Mutating a minibinder against a Streptomyces DUF952 protein

The target was a DUF952 domain-containing protein from Streptomyces.

Target sequence: MLLHVVPSAVWSAAPDAPYAPGSLATEGFVHCSADEASALVVAEARYRDVPGPLLVLVIDEERLAGEVRWEGSGGTLFPHVYGPIERDAVTRVLEVRRDADGRARELTPRA

Starting binder sequence: MLKLKEFKIIPDPRGLKVVFYLEDGFEMPLIAKNENYEELRKELRKYFKEDDVEEIVKNVRDVFDYLKRN

In silico complex, binder last:
């Protein structure tokens, strides 16, 4: 199970196409997280000032066409998906609950 | 001043958890809650010498910068 943080507006922009964030073009892979703690750090550090709902995609890696490699720096490895995320590989969508200061507090079900 | 052997940086729901392994065998955690590196330096100076403080801050910044590439 992999997690990926994305603004709702971005996730919804091209619902009929595989999800292809900018990192796929610039780095060759999608940055993912192994657990909720990592996803919350990303949400706060990268998206603190981004308005609108912030989502976390729950991804079944067995449904991905792209290879998953565990890479990183500083002694911590993170999953990278070398390809777009097929929409049917997303099994759940969670929402990041942010407080008034923009801090990412928890992941809540969205349905 | 505490004598630092090594440290590790681990994602945590509260930010980045830095685990300090001290030369006497004790472990001490600290949460870097955000990217306010001057605040982090002030806190670390309570415990560590300046060379260690700057190494810790550099690595915390590197992990935050990595995660922001999402």

All structures were computer models, and effects on binding were predicted from them rather than measured.

The first candidate, Y66L, was predicted to bind worse than the starting design, which remained the template for further mutations. In the binder's second helix, Y66 lay against target F78 and H80 and hydrogen-bonded to H80. Leucine cannot form that bond, a plausible cause, although the mutant could not be placed reliably on the target.

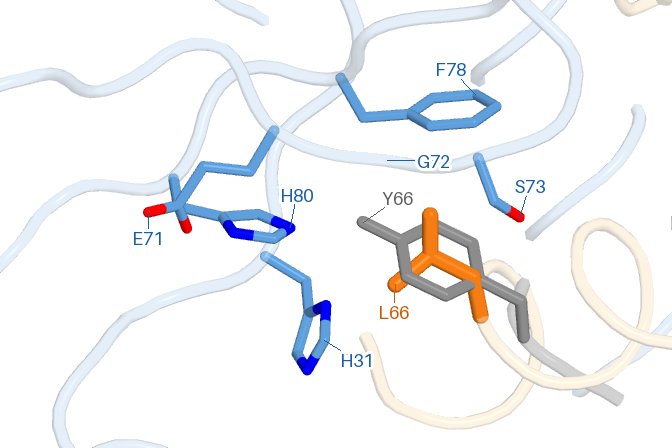
Y66L near target F78 and H80, with the old side chain in gray, the new in orange and target residues in blue. These views use one predicted model apiece and draw its polar contacts as dashes; the discussion ignores those that don't recur across predictions.

Combining P13D, L67A and K68R also weakened predicted binding. Loop residue P13 had touched target A37, while helical L67 had nestled among target V41, V42 and F78, and K68 had met target A45 and R46. Alanine would fill less of that hydrophobic patch, but the model was uncertain and no mutation could be blamed individually.

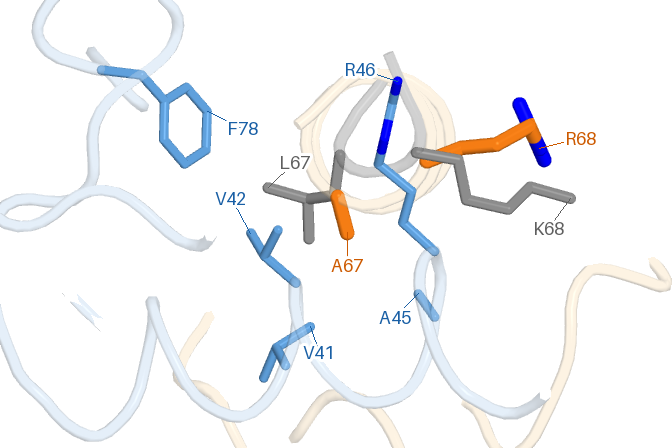
L67A and K68R with target V41, V42, A45, R46 and F78.

A candidate carrying I9L, G15S and F64D was predicted to bind worse. The backbone of I9, in the first strand, had hydrogen-bonded to target T76, while loop residue G15 and helical F64 had grazed target V41. No dependable structure emerged, though a charged aspartate may sit poorly beside valine.

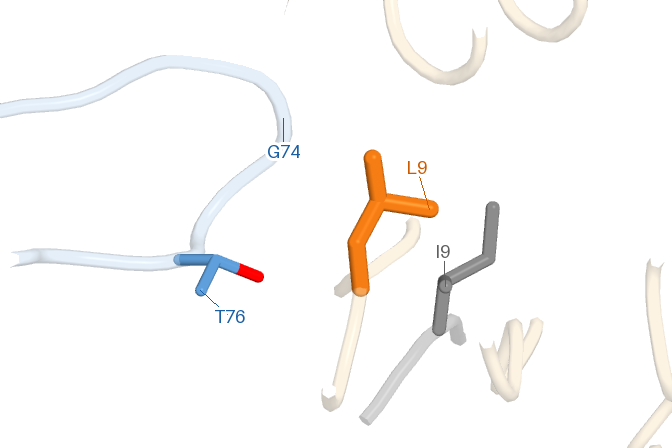
I9L beside target G74 and T76.

On its own, I9F lowered predicted affinity and left the binding mode unresolved. Phenylalanine retains the backbone groups needed to bond with target T76, so that contact did not explain the loss.

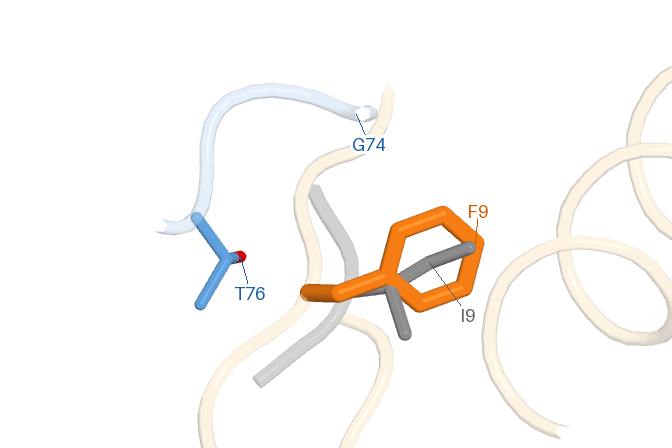
I9F overlaid on the template's pose, near target G74 and T76.

The prediction for K68T was likewise worse. K68 had rested on target A45 and bonded through its backbone to target R46. Threonine is shorter and less suited to a helix, which might disturb both contacts, but the model was too uncertain to show this.

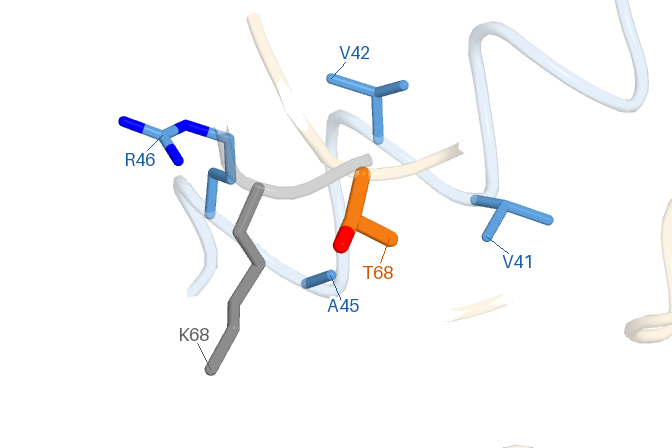
K68T with target V41, V42, A45 and R46.

Together, K33L, K68E and R69E gave a candidate expected to bind worse. Loop residue K33 had only brushed target E44, whereas R69, ending the second helix, had formed a salt bridge with target E27. Reversing the charges at binder positions 68 and 69 could have turned attraction into repulsion, though the new contacts were unclear.

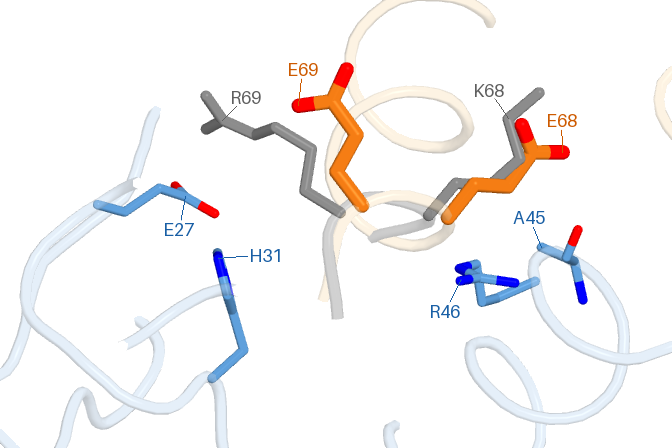
K68E and R69E overlaid on the template's pose, with target E27, H31, A45 and R46.

R69M alone was predicted to bind worse too. Its placement was unreliable, but neutral methionine cannot form a salt bridge with target E27, suggesting that losing the attraction was costly even without added repulsion.

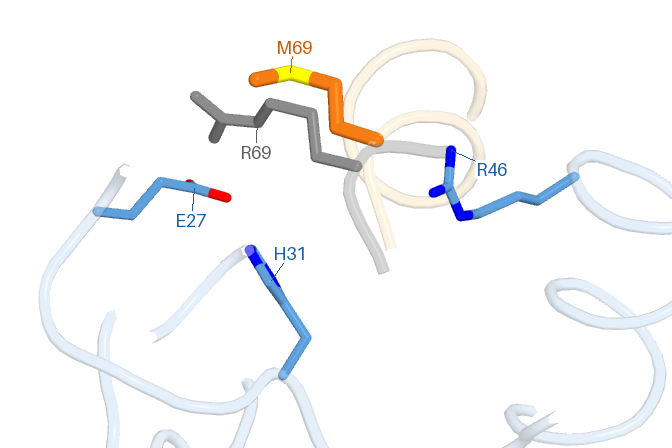
R69M near target E27, H31 and R46.

Computed binding declined with L16F, in the second strand. L16 had made only glancing contact with target V41. A bulky ring might crowd the binder's fold or the interface, but with no trustworthy model the cause remained open.

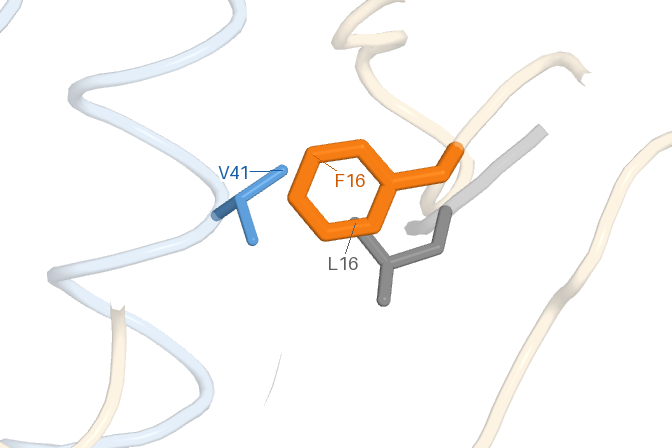
L16F beside target V41.

The candidate with G15M, Y66S and N70R was predicted to bind worse. N70, the binder's terminal residue, had hydrogen-bonded to target Y47 and the backbone of target V5, and lain against target V42 and Y47. Arginine may be too long for that niche, and serine would give up the ring that met target F78. Methionine also replaced a flexible glycine near target V41. The complex was poorly defined, and these effects could not be separated.

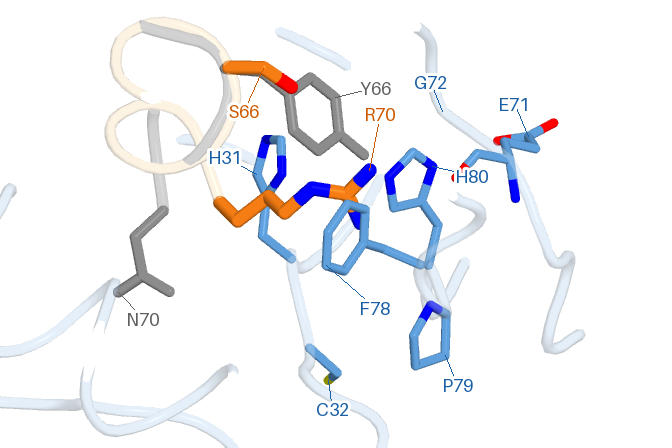
N70R and Y66S overlaid on the template's pose, near target H31, C32, F78 and H80.

Y66E was predicted to bind far better and became the template. Like tyrosine, glutamate touched target F78 and hydrogen-bonded to target H80, but it also bonded to target H31 and S73 and lay against the serine. Nearby, binder V63 gained contact with target F78, and binder R69 with target H31. A carboxylate can accept hydrogen bonds from several directions, so it probably suited this polar cluster better than tyrosine's single hydroxyl or leucine's hydrocarbon.

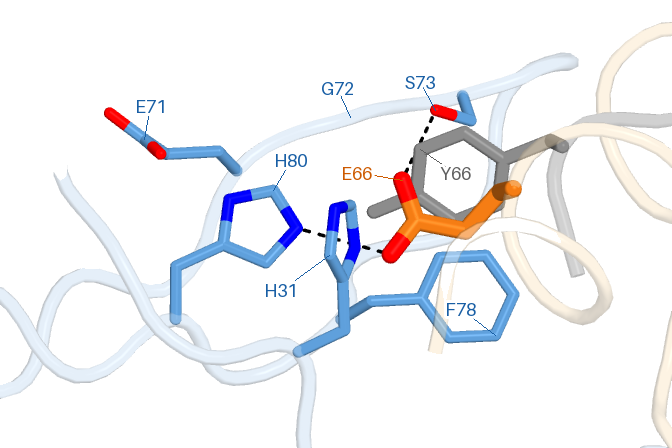
Y66E among target H31, S73, F78 and H80.

Against this new template, P11I, E66Y and L67I together made predicted binding far worse, with no reliable arrangement on the target. Restoring tyrosine presumably surrendered glutamate's added bonds. The other mutations may also have mattered, since first-strand P11 had touched target S38, and L67 had fitted against target V41, V42 and F78.

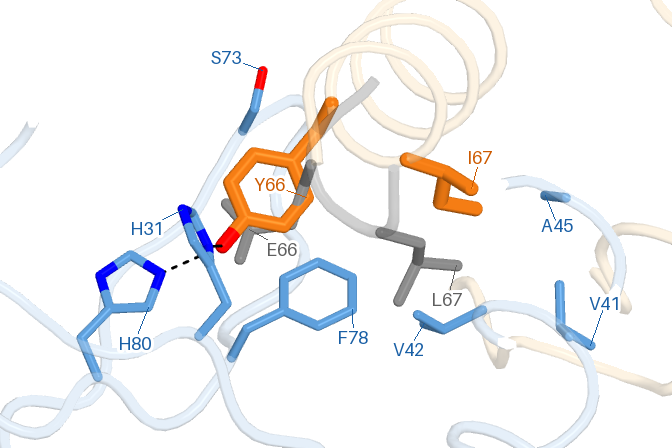
E66Y and L67I with target H31, V41, V42, S73, F78 and H80.

The combination of K8Q, V57I and D62E was predicted to bind better, and all three were carried forward. In the second helix, D62 had scarcely reached target S73 and G74, whereas E62 lay against G74 and hydrogen-bonded to its backbone. Binder positions 8, in the first strand, and 57, in the second helix, had no consistent target contact before or after. Glutamate's extra reach was thus the likeliest explanation, although D62E was never tested alone.

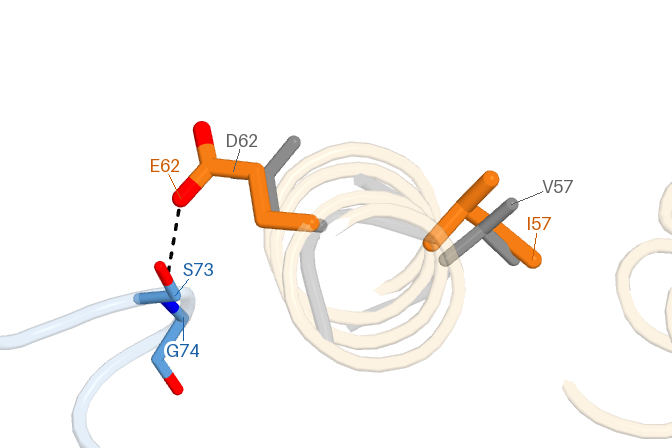
D62E and V57I, with target S73 and G74.

Predicted affinity fell sharply with F64D, R69E and N70Y. In the template, F64 rested on target V41, R69 paired with target E27 and touched target H31, and N70 bonded to target V5 and Y47. The new contacts were uncertain, but a charge beside valine, like charges together and a large ring in asparagine's niche could each have contributed.

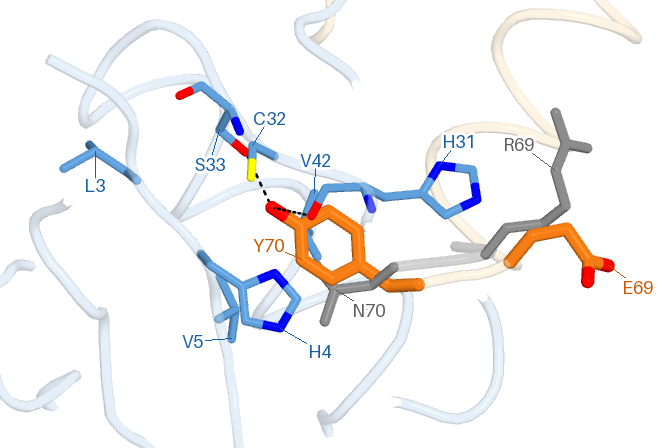
N70Y and R69E near target H4, V5, H31 and V42.

A candidate bearing D12I, F64W and R69K was expected to bind far worse. Binder loop position 12 skimmed target A37 and V41 as before. W64 kept the contact with target V41 and added target A45, and binder P11 gained target F78. K69 still touched target H31 but lost the salt bridge to target E27. That loss may have outweighed the added packing, hinting that arginine's reach and shape mattered as well as its charge, though R69K was not isolated.

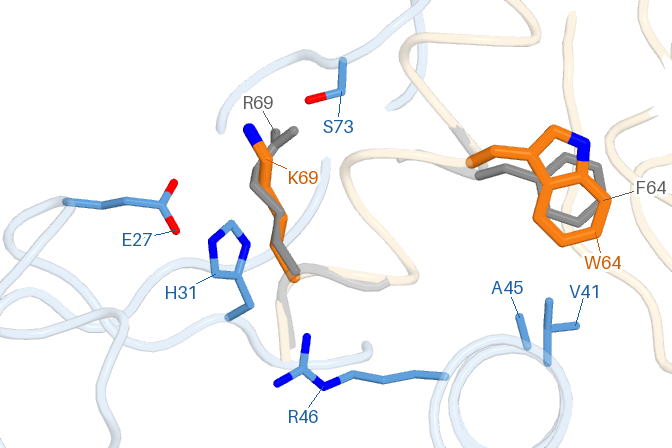
R69K and F64W with target E27, H31, V41 and A45.

F26K improved predicted binding and joined the template. Neither phenylalanine nor lysine at this third-strand position made lasting contact with the target, so the interface offered no explanation for the gain.

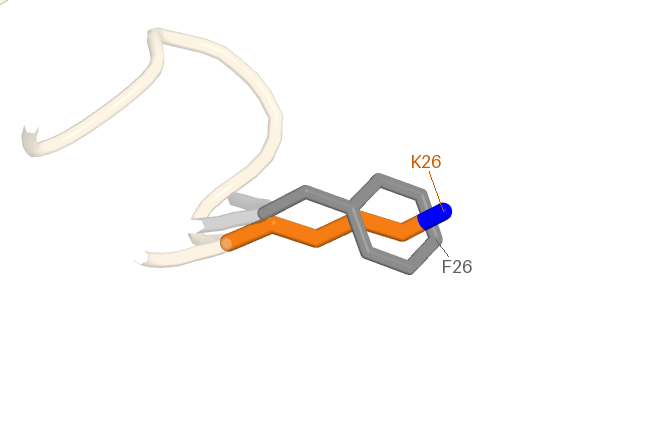
F26K, with no target residue close enough to be drawn.

With N70Q, the binder was predicted to bind worse, and asparagine was retained. Glutamine kept the bond to the backbone of target V5 and the contact with V42. It also touched target H4, V5, H31 and C32 and bonded to S33. However, it no longer lay against target Y47, bonding to it through the binder's backbone. The shorter amide may have fitted better despite touching fewer residues.

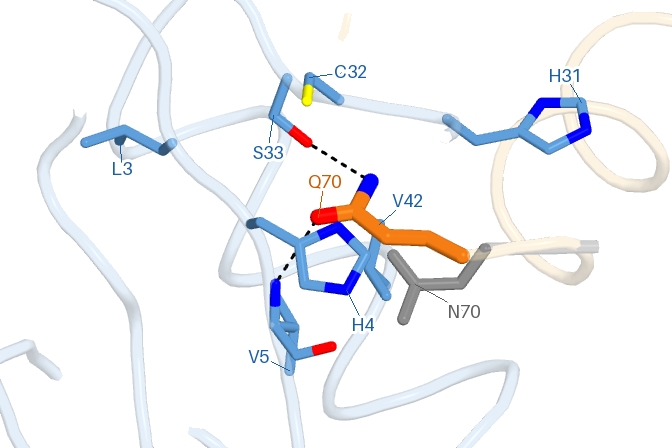
N70Q among target H4, V5, H31, C32, S33 and V42.

The best design overall carried K8Q, F26K, V57I, D62E and Y66E. It was predicted to bind far better than the starting design, and its interface was modelled with confidence.

Final binder sequence: MLKLKEFQIIPDPRGLKVVFYLEDGKEMPLIAKNENYEELRKELRKYFKEDDVEEIIKNVREVFDELKRN

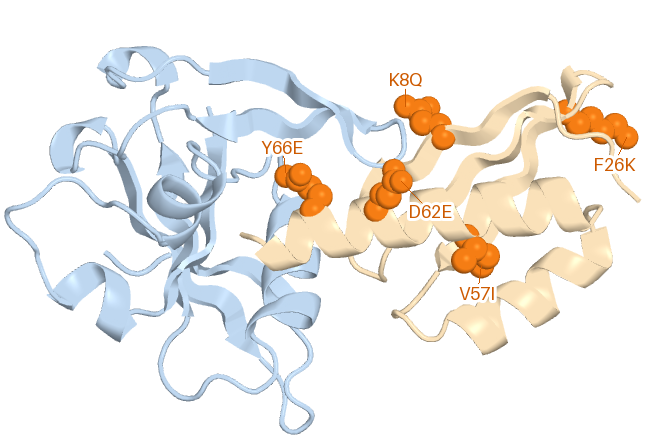
The final complex, with the target in pale blue, the binder in pale orange and side chains that differ from the start as orange spheres.

The predictions favored an interface carried mainly by the end of the binder's second helix and its terminal residue. The clearest preference was for glutamate at 66, bonding to target H31, S73 and H80. Arginine at 69 suited target E27, and asparagine at 70 suited the niche at target V5 and Y47. Glutamate at 62, reaching the backbone of target G74, was supported less directly. Hydrophobic binder residues V63, F64 and L67 together covered target V41, V42 and F78, while K68 met target A45. Binder I9, P11 and P13 added contacts with target T76, S38 and A37, respectively, and lysine was preferred to phenylalanine at 26, away from the interface.

The predictions disfavored leucine or tyrosine at binder position 66, threonine at 68, losing the salt bridge at 69, lengthening the side chain at 70, and phenylalanine at 9 or 16. Aspartate at 64 and replacements for L67 also appeared unfavorable, although they were seen only alongside other mutations.